User: How can a small protein grip a surface where greasy patches lie among charged side chains and exposed backbone? The target is phosphonoacetate hydrolase, possibly just one domain of it.

Target sequence: MTTLPRCLKCQSEYVYQDDQLLICPECGYEWQADEISSNELVIRDSNGNSLADGDSVAIIKDLKLKGSSQVIKVGTKVKNIRLVTGDHDIDCKIDGFGAIQLKSQFVKKV

Starting 64-residue minibinder: PPPMNLNMEPEEMNRYVRARLAMIEREAPSERARARQIAELIRGYRRWRDYRRRMRAAAGRADQ

Expert: It has to cover the greasy patches while giving any buried polar groups a partner. This binder approaches with two helices and a short strand. Its structures and every effect that follows are computer predictions, not measurements, and real binding may differ.

User: What does the binder mutant Asn14His/Arg56Phe do?

Expert: The predicted effect is positive, and it becomes the current lead. His14, in the first helix, gives up a hydrogen bond to the backbone of target Pro25 but extends its packing from target Glu26 and Cys27 to Gly28. In the second helix, Phe56 trades a salt bridge with target Asp91 for packing against that residue, Cys92, Lys93 and Ala99. A ring may suit this patch, though either mutation could explain the gain.

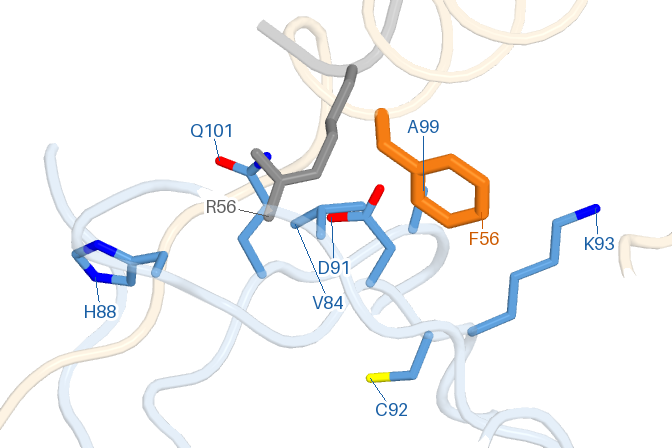
Arg56Phe, with the old side chain gray, the new one orange, and target residues including Asp91, Cys92 and Ala99 blue. Each close-up shows one of several predicted models, with close polar atoms joined by dashes; the text counts only contacts that most of the models share.

User: And Arg53Lys?

Expert: The predicted effect is neutral, so the current lead stays. Arg53, in the second helix, only grazes target Val84 and Thr85, and lysine finds no lasting partner. There seems to be little at stake here.

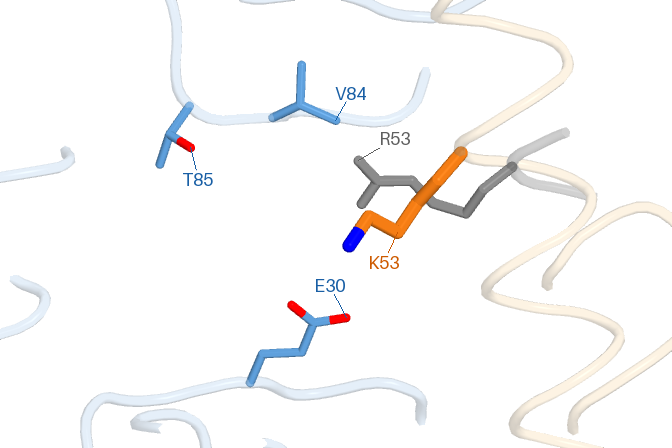
Arg53Lys near target Glu30, Val84 and Thr85.

User: What about His14Asn/Arg18Tyr/Arg46Lys?

Expert: This has a strongly negative predicted effect, and the binder can no longer be placed reliably. In the current lead, Arg18 hydrogen-bonds to the backbone of target Glu26, and Arg46 pairs with target Asp18. The starting design accommodates Asn14, so suspicion leans toward the arginine replacements, without singling one out.

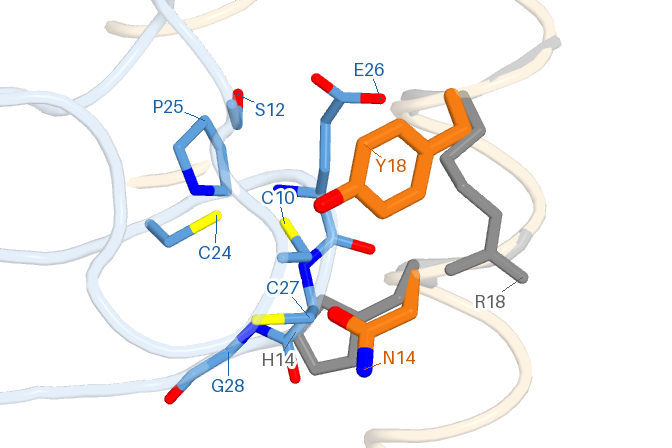
His14Asn and Arg18Tyr, overlaid on the earlier pose, near target Pro25, Glu26 and Cys27.

User: How does Ala59Arg fare?

Expert: The predicted effect is negative. This loop position, just before the binder's strand, touches target Ala99 with either side chain, but binder Phe56 loses contact with target Cys92. The longer residue may disturb its neighbor's fit.

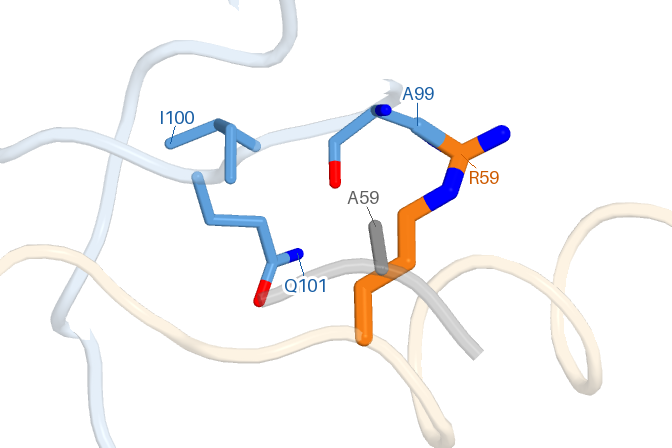
Ala59Arg beside target Ala99, Ile100 and Gln101.

User: What happens with Glu11Asp/Leu21Phe/Arg46Gln?

Expert: Together they have a positive predicted effect and become the current lead. In the first helix, Glu11 has no steady partner, whereas the shorter Asp11 hydrogen-bonds to target Asn80. Phe21 keeps leucine's contacts with target Tyr14 and Glu26 and adds Pro25, a natural partner for an aromatic ring. Gln46 still lies against target Tyr16 but gives up the salt bridge to Asp18. The credit cannot be divided among the three.

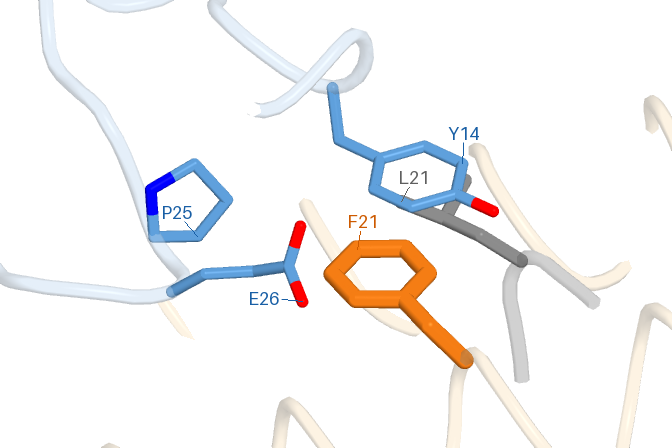
Leu21Phe beside target Tyr14, Pro25 and Glu26.

User: And Pro10Gly?

Expert: The predicted effect is negative, and large. Pro10, at the start of the first helix, rests on target Arg82. Glycine loses that contact, and binder Asp11 loses its hydrogen bonds to target Asn80. Proline's rigidity probably holds this end of the helix in position.

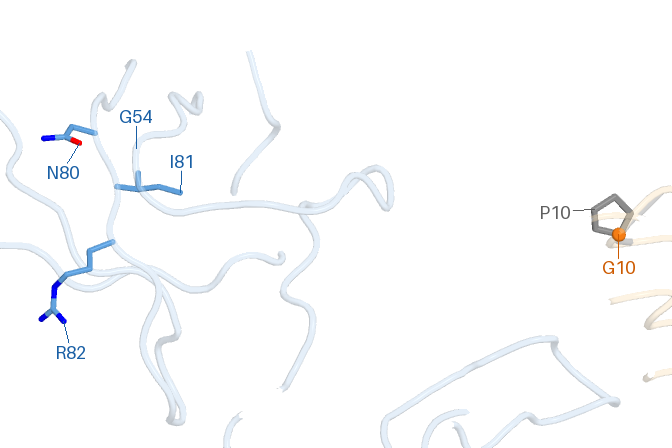
Pro10Gly near target Asn80, Ile81 and Arg82.

User: What does Arg34Lys/Arg61Glu do?

Expert: The pair has a strongly negative predicted effect. Arg34, in the second helix, forms a salt bridge with target Glu13. Arg61, in the strand, lies against target His88 and shares a backbone hydrogen bond with target Lys66. Neither replacement keeps a steady contact, and the binder shifts, so damage at both sites may contribute.

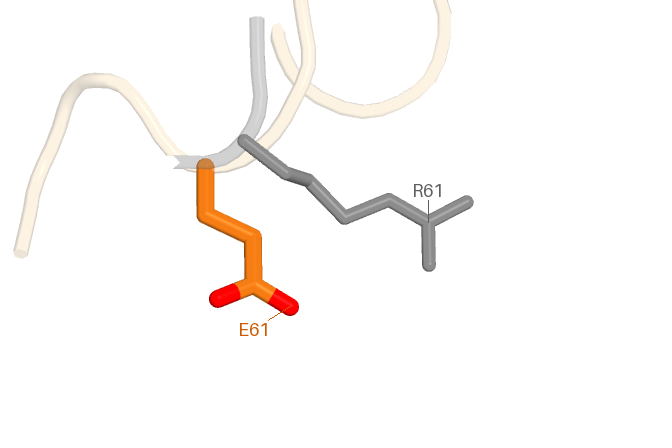
Arg61Glu, with the old binder overlaid on the new pose and no target residue close enough to draw.

User: What about Glu9Arg/Tyr45Phe/Gln64Ile?

Expert: A large negative effect is predicted, along with a shifted pose. Reversing the charge at loop position 9 removes a salt bridge to target Lys93. At the binder's tail, Ile64 loses glutamine's hydrogen bond to target Lys61 and its contact with Phe106. Phe45 still sits on target Tyr16 and Pro25, making the other two mutations likelier causes.

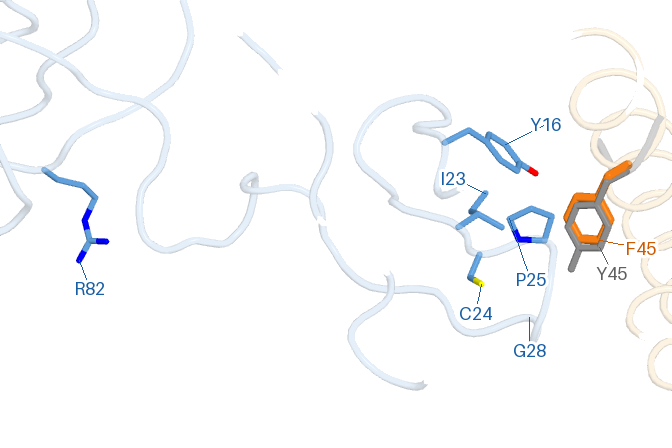
Tyr45Phe near target Tyr16, Ile23 and Pro25.

User: How does Arg61Leu fare?

Expert: Its predicted effect is negative. Leucine keeps neither the contact with target His88 nor the backbone bond to target Lys66, and the binder moves. Leucine has the same backbone groups, so arginine's side chain may be what helps seat the strand.

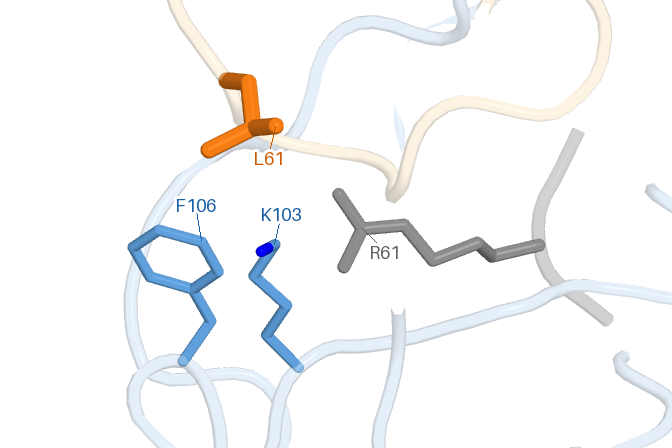
Arg61Leu, with the old binder overlaid on the new pose, near target Lys103 and Phe106.

User: And Phe21Leu/Gln46Arg/Phe56Arg?

Expert: Restoring these starting residues has a negative predicted effect. The arginines regain salt bridges to target Asp18 and Asp91, but Leu21 loses target Pro25, and position 56 leaves target Cys92, Ala99 and Ile100. The ion pairs apparently do not make up for the lost packing.

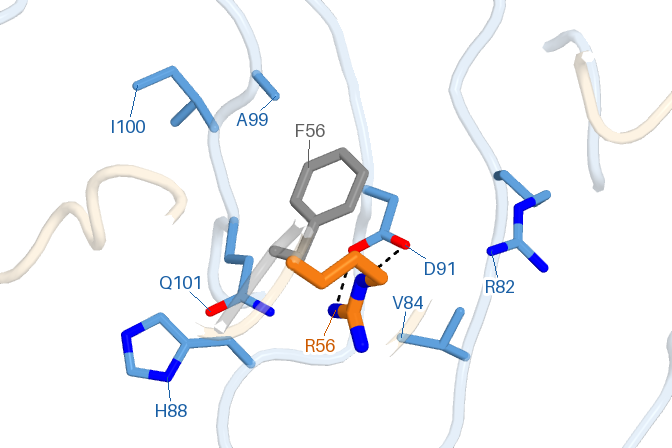
Phe56Arg near target Val84, Asp91, Ala99 and Gln101.

User: What does Phe56Arg do alone?

Expert: Here too the predicted effect is negative. Arginine pairs with target Asp91 and touches Gln101, but abandons Cys92, Ala99 and Ile100. This isolates the value of Phe56, probably because covering nonpolar surface is worth more here than a salt bridge that competes with water.

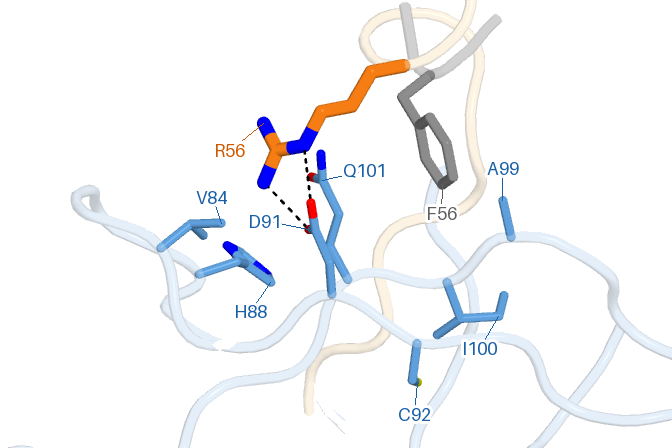
Phe56Arg beside target Asp91, Cys92, Ala99 and Ile100.

User: What about Arg52Tyr?

Expert: The effect is predicted to be negative. Arg52, in the second helix, sits near the like charges of target Arg82 and Lys93, and tyrosine replaces that apparent repulsion with packing on Arg82. Those local changes do not explain the result, although binder Arg34 also loses its distant salt bridge to target Glu13.

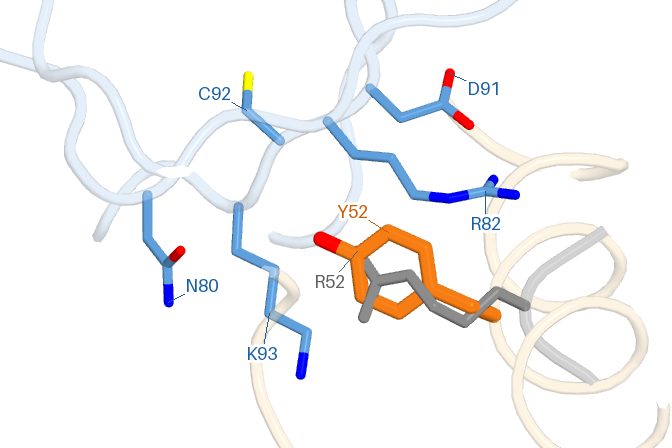
Arg52Tyr near target Arg82, Asp91 and Lys93.

User: And Val17Lys/Phe21His/Gln46Ile?

Expert: The predicted effect is strongly negative, with no dependable placement on the target. Val17 and Phe21 both cover target Pro25, so making them charged or polar plausibly spoils a hydrophobic contact. Ile46, replacing a residue that touches target Tyr16, may also contribute.

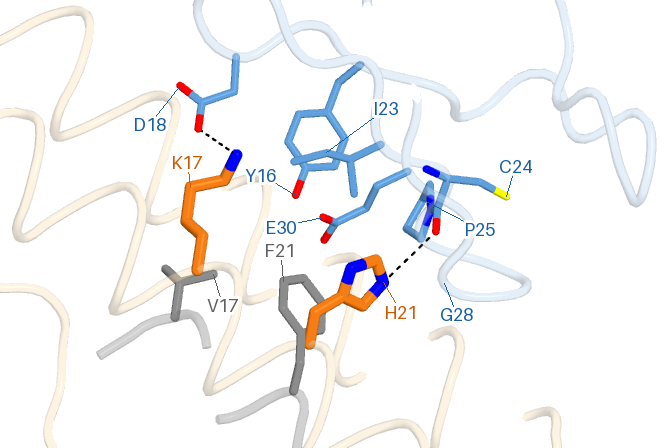
Phe21His and Val17Lys near target Tyr16, Ile23 and Pro25.

User: What happens with Arg61Glu alone?

Expert: It has a negative predicted effect, milder than when paired with Arg34Lys. Contacts with target Lys66 and His88 disappear, as with leucine. Since both a neutral and an acidic replacement lose them, charge reversal is unlikely to be the whole explanation.

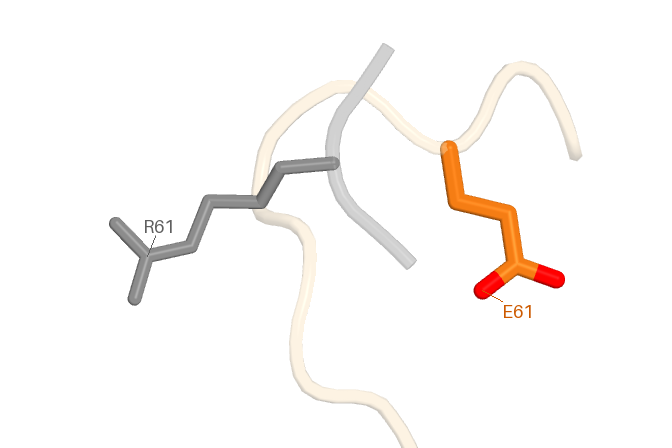
Arg61Glu, with the old binder overlaid on the new pose and no target residue within drawing range.

User: How does Val17Ile fare?

Expert: The predicted effect is positive, making this the current lead. With one more carbon, this first-helix residue keeps target Pro25 and also reaches Glu26. Binder His14 gains hydrogen bonds to target Asp53 and the Pro25 backbone, suggesting that the fuller side chain seats the helix more snugly.

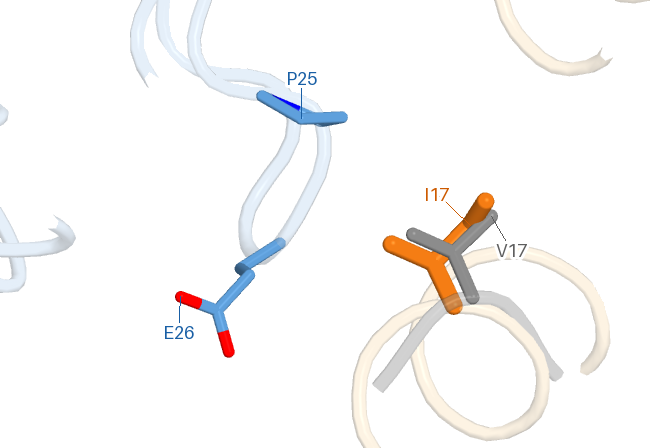
Val17Ile beside target Pro25 and Glu26.

User: What about Phe21Asn/Ile42Leu/Arg49Tyr?

Expert: For this mutant the predicted effect is strongly negative, and no trustworthy pose emerges. It removes the ring covering target Tyr14 and Pro25, reshapes a residue lying on target Tyr16, and eliminates the salt bridges from Arg49 to target Asp18 and Glu30. Any of these could be responsible.

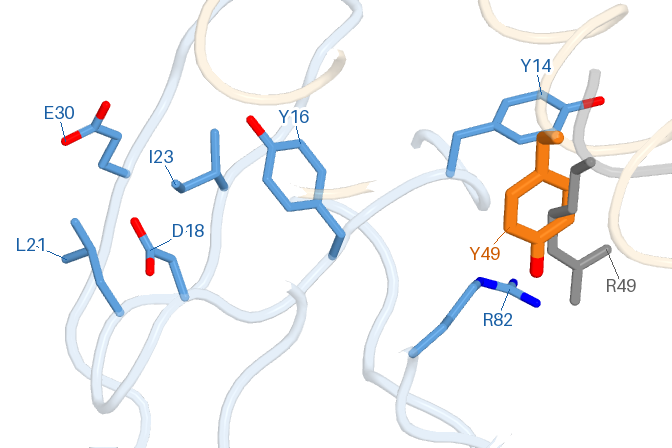
Arg49Tyr near target Asp18, Ile23 and Glu30.

User: And Ile17Val/Ile42Arg/Met55Lys?

Expert: They carry a large negative predicted effect. Val17 loses target Glu26, and Lys55 loses methionine's contact with target Lys93, perhaps through repulsion. Arg42 gains hydrogen bonds to the backbone of target Tyr14 and Val15, but puts a charge against aromatic surface. Whichever mutation dominates, the new bonds do not compensate.

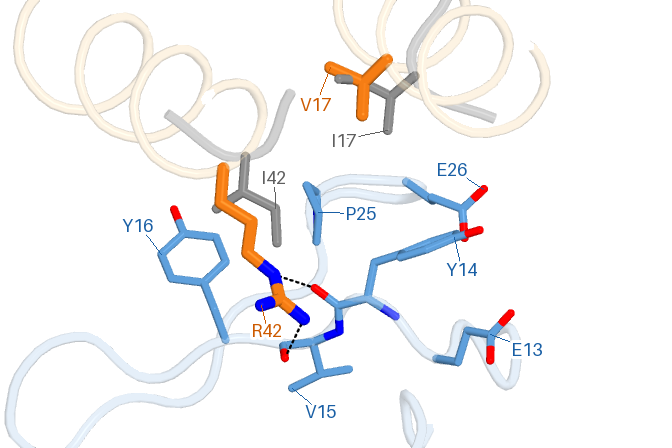
Ile42Arg and Ile17Val near target Tyr14, Val15, Tyr16 and Pro25.

User: Which design is best overall?

Expert: The Val17Ile mutant, which carries Glu11Asp/Asn14His/Val17Ile/Leu21Phe/Arg46Gln/Arg56Phe relative to the start. Their combined predicted effect is strongly positive, and the interface is modelled with confidence.

Final sequence: PPPMNLNMEPDEMHRYIRARFAMIEREAPSERARARQIAELIRGYQRWRDYRRRMFAAAGRADQ

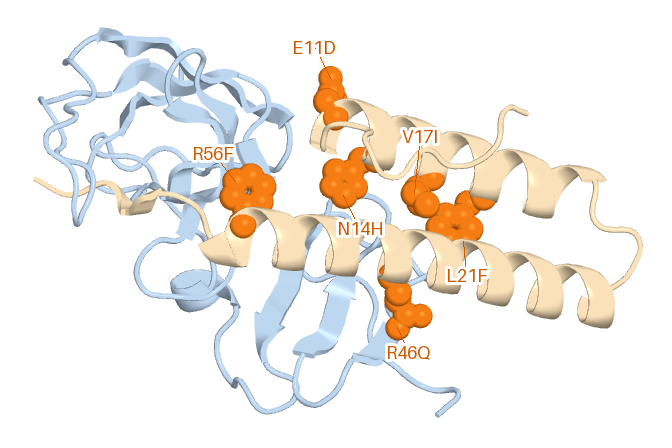
The whole final complex, with the target pale blue, the binder pale orange and the mutated side chains as orange spheres.

User: So what does this target want from a binder?

Expert: The predictions favor nonpolar cover in two places. Binder Ile17, Phe21, Ile38, Ile42 and Tyr45 cover the target's Tyr14, Tyr16 and Pro25 patch, while Phe56 lies over target Cys92 and Ala99. Single mutations support isoleucine over valine at 17, phenylalanine over arginine at 56, rigid proline at 10, small alanine at 59, and arginine at 52 and 61. Arg61 belongs to the binder strand that pairs with the backbone of target Lys66, Ala99 and Gln101.

Around these, the best design sets binder Glu9 against target Lys93, Asp11 against Asn80, His14 against Asp53, Arg18 against Glu26, and Arg49 against Asp18 and Glu30, although none of these polar residues is tested alone.

The predictions disfavor loosening the start of the first helix, replacing Arg61 with leucine or glutamate, and trading the packing at 56 for a salt bridge. Polar residues at 17, 21 or 42 also look risky, on evidence from combined mutants only.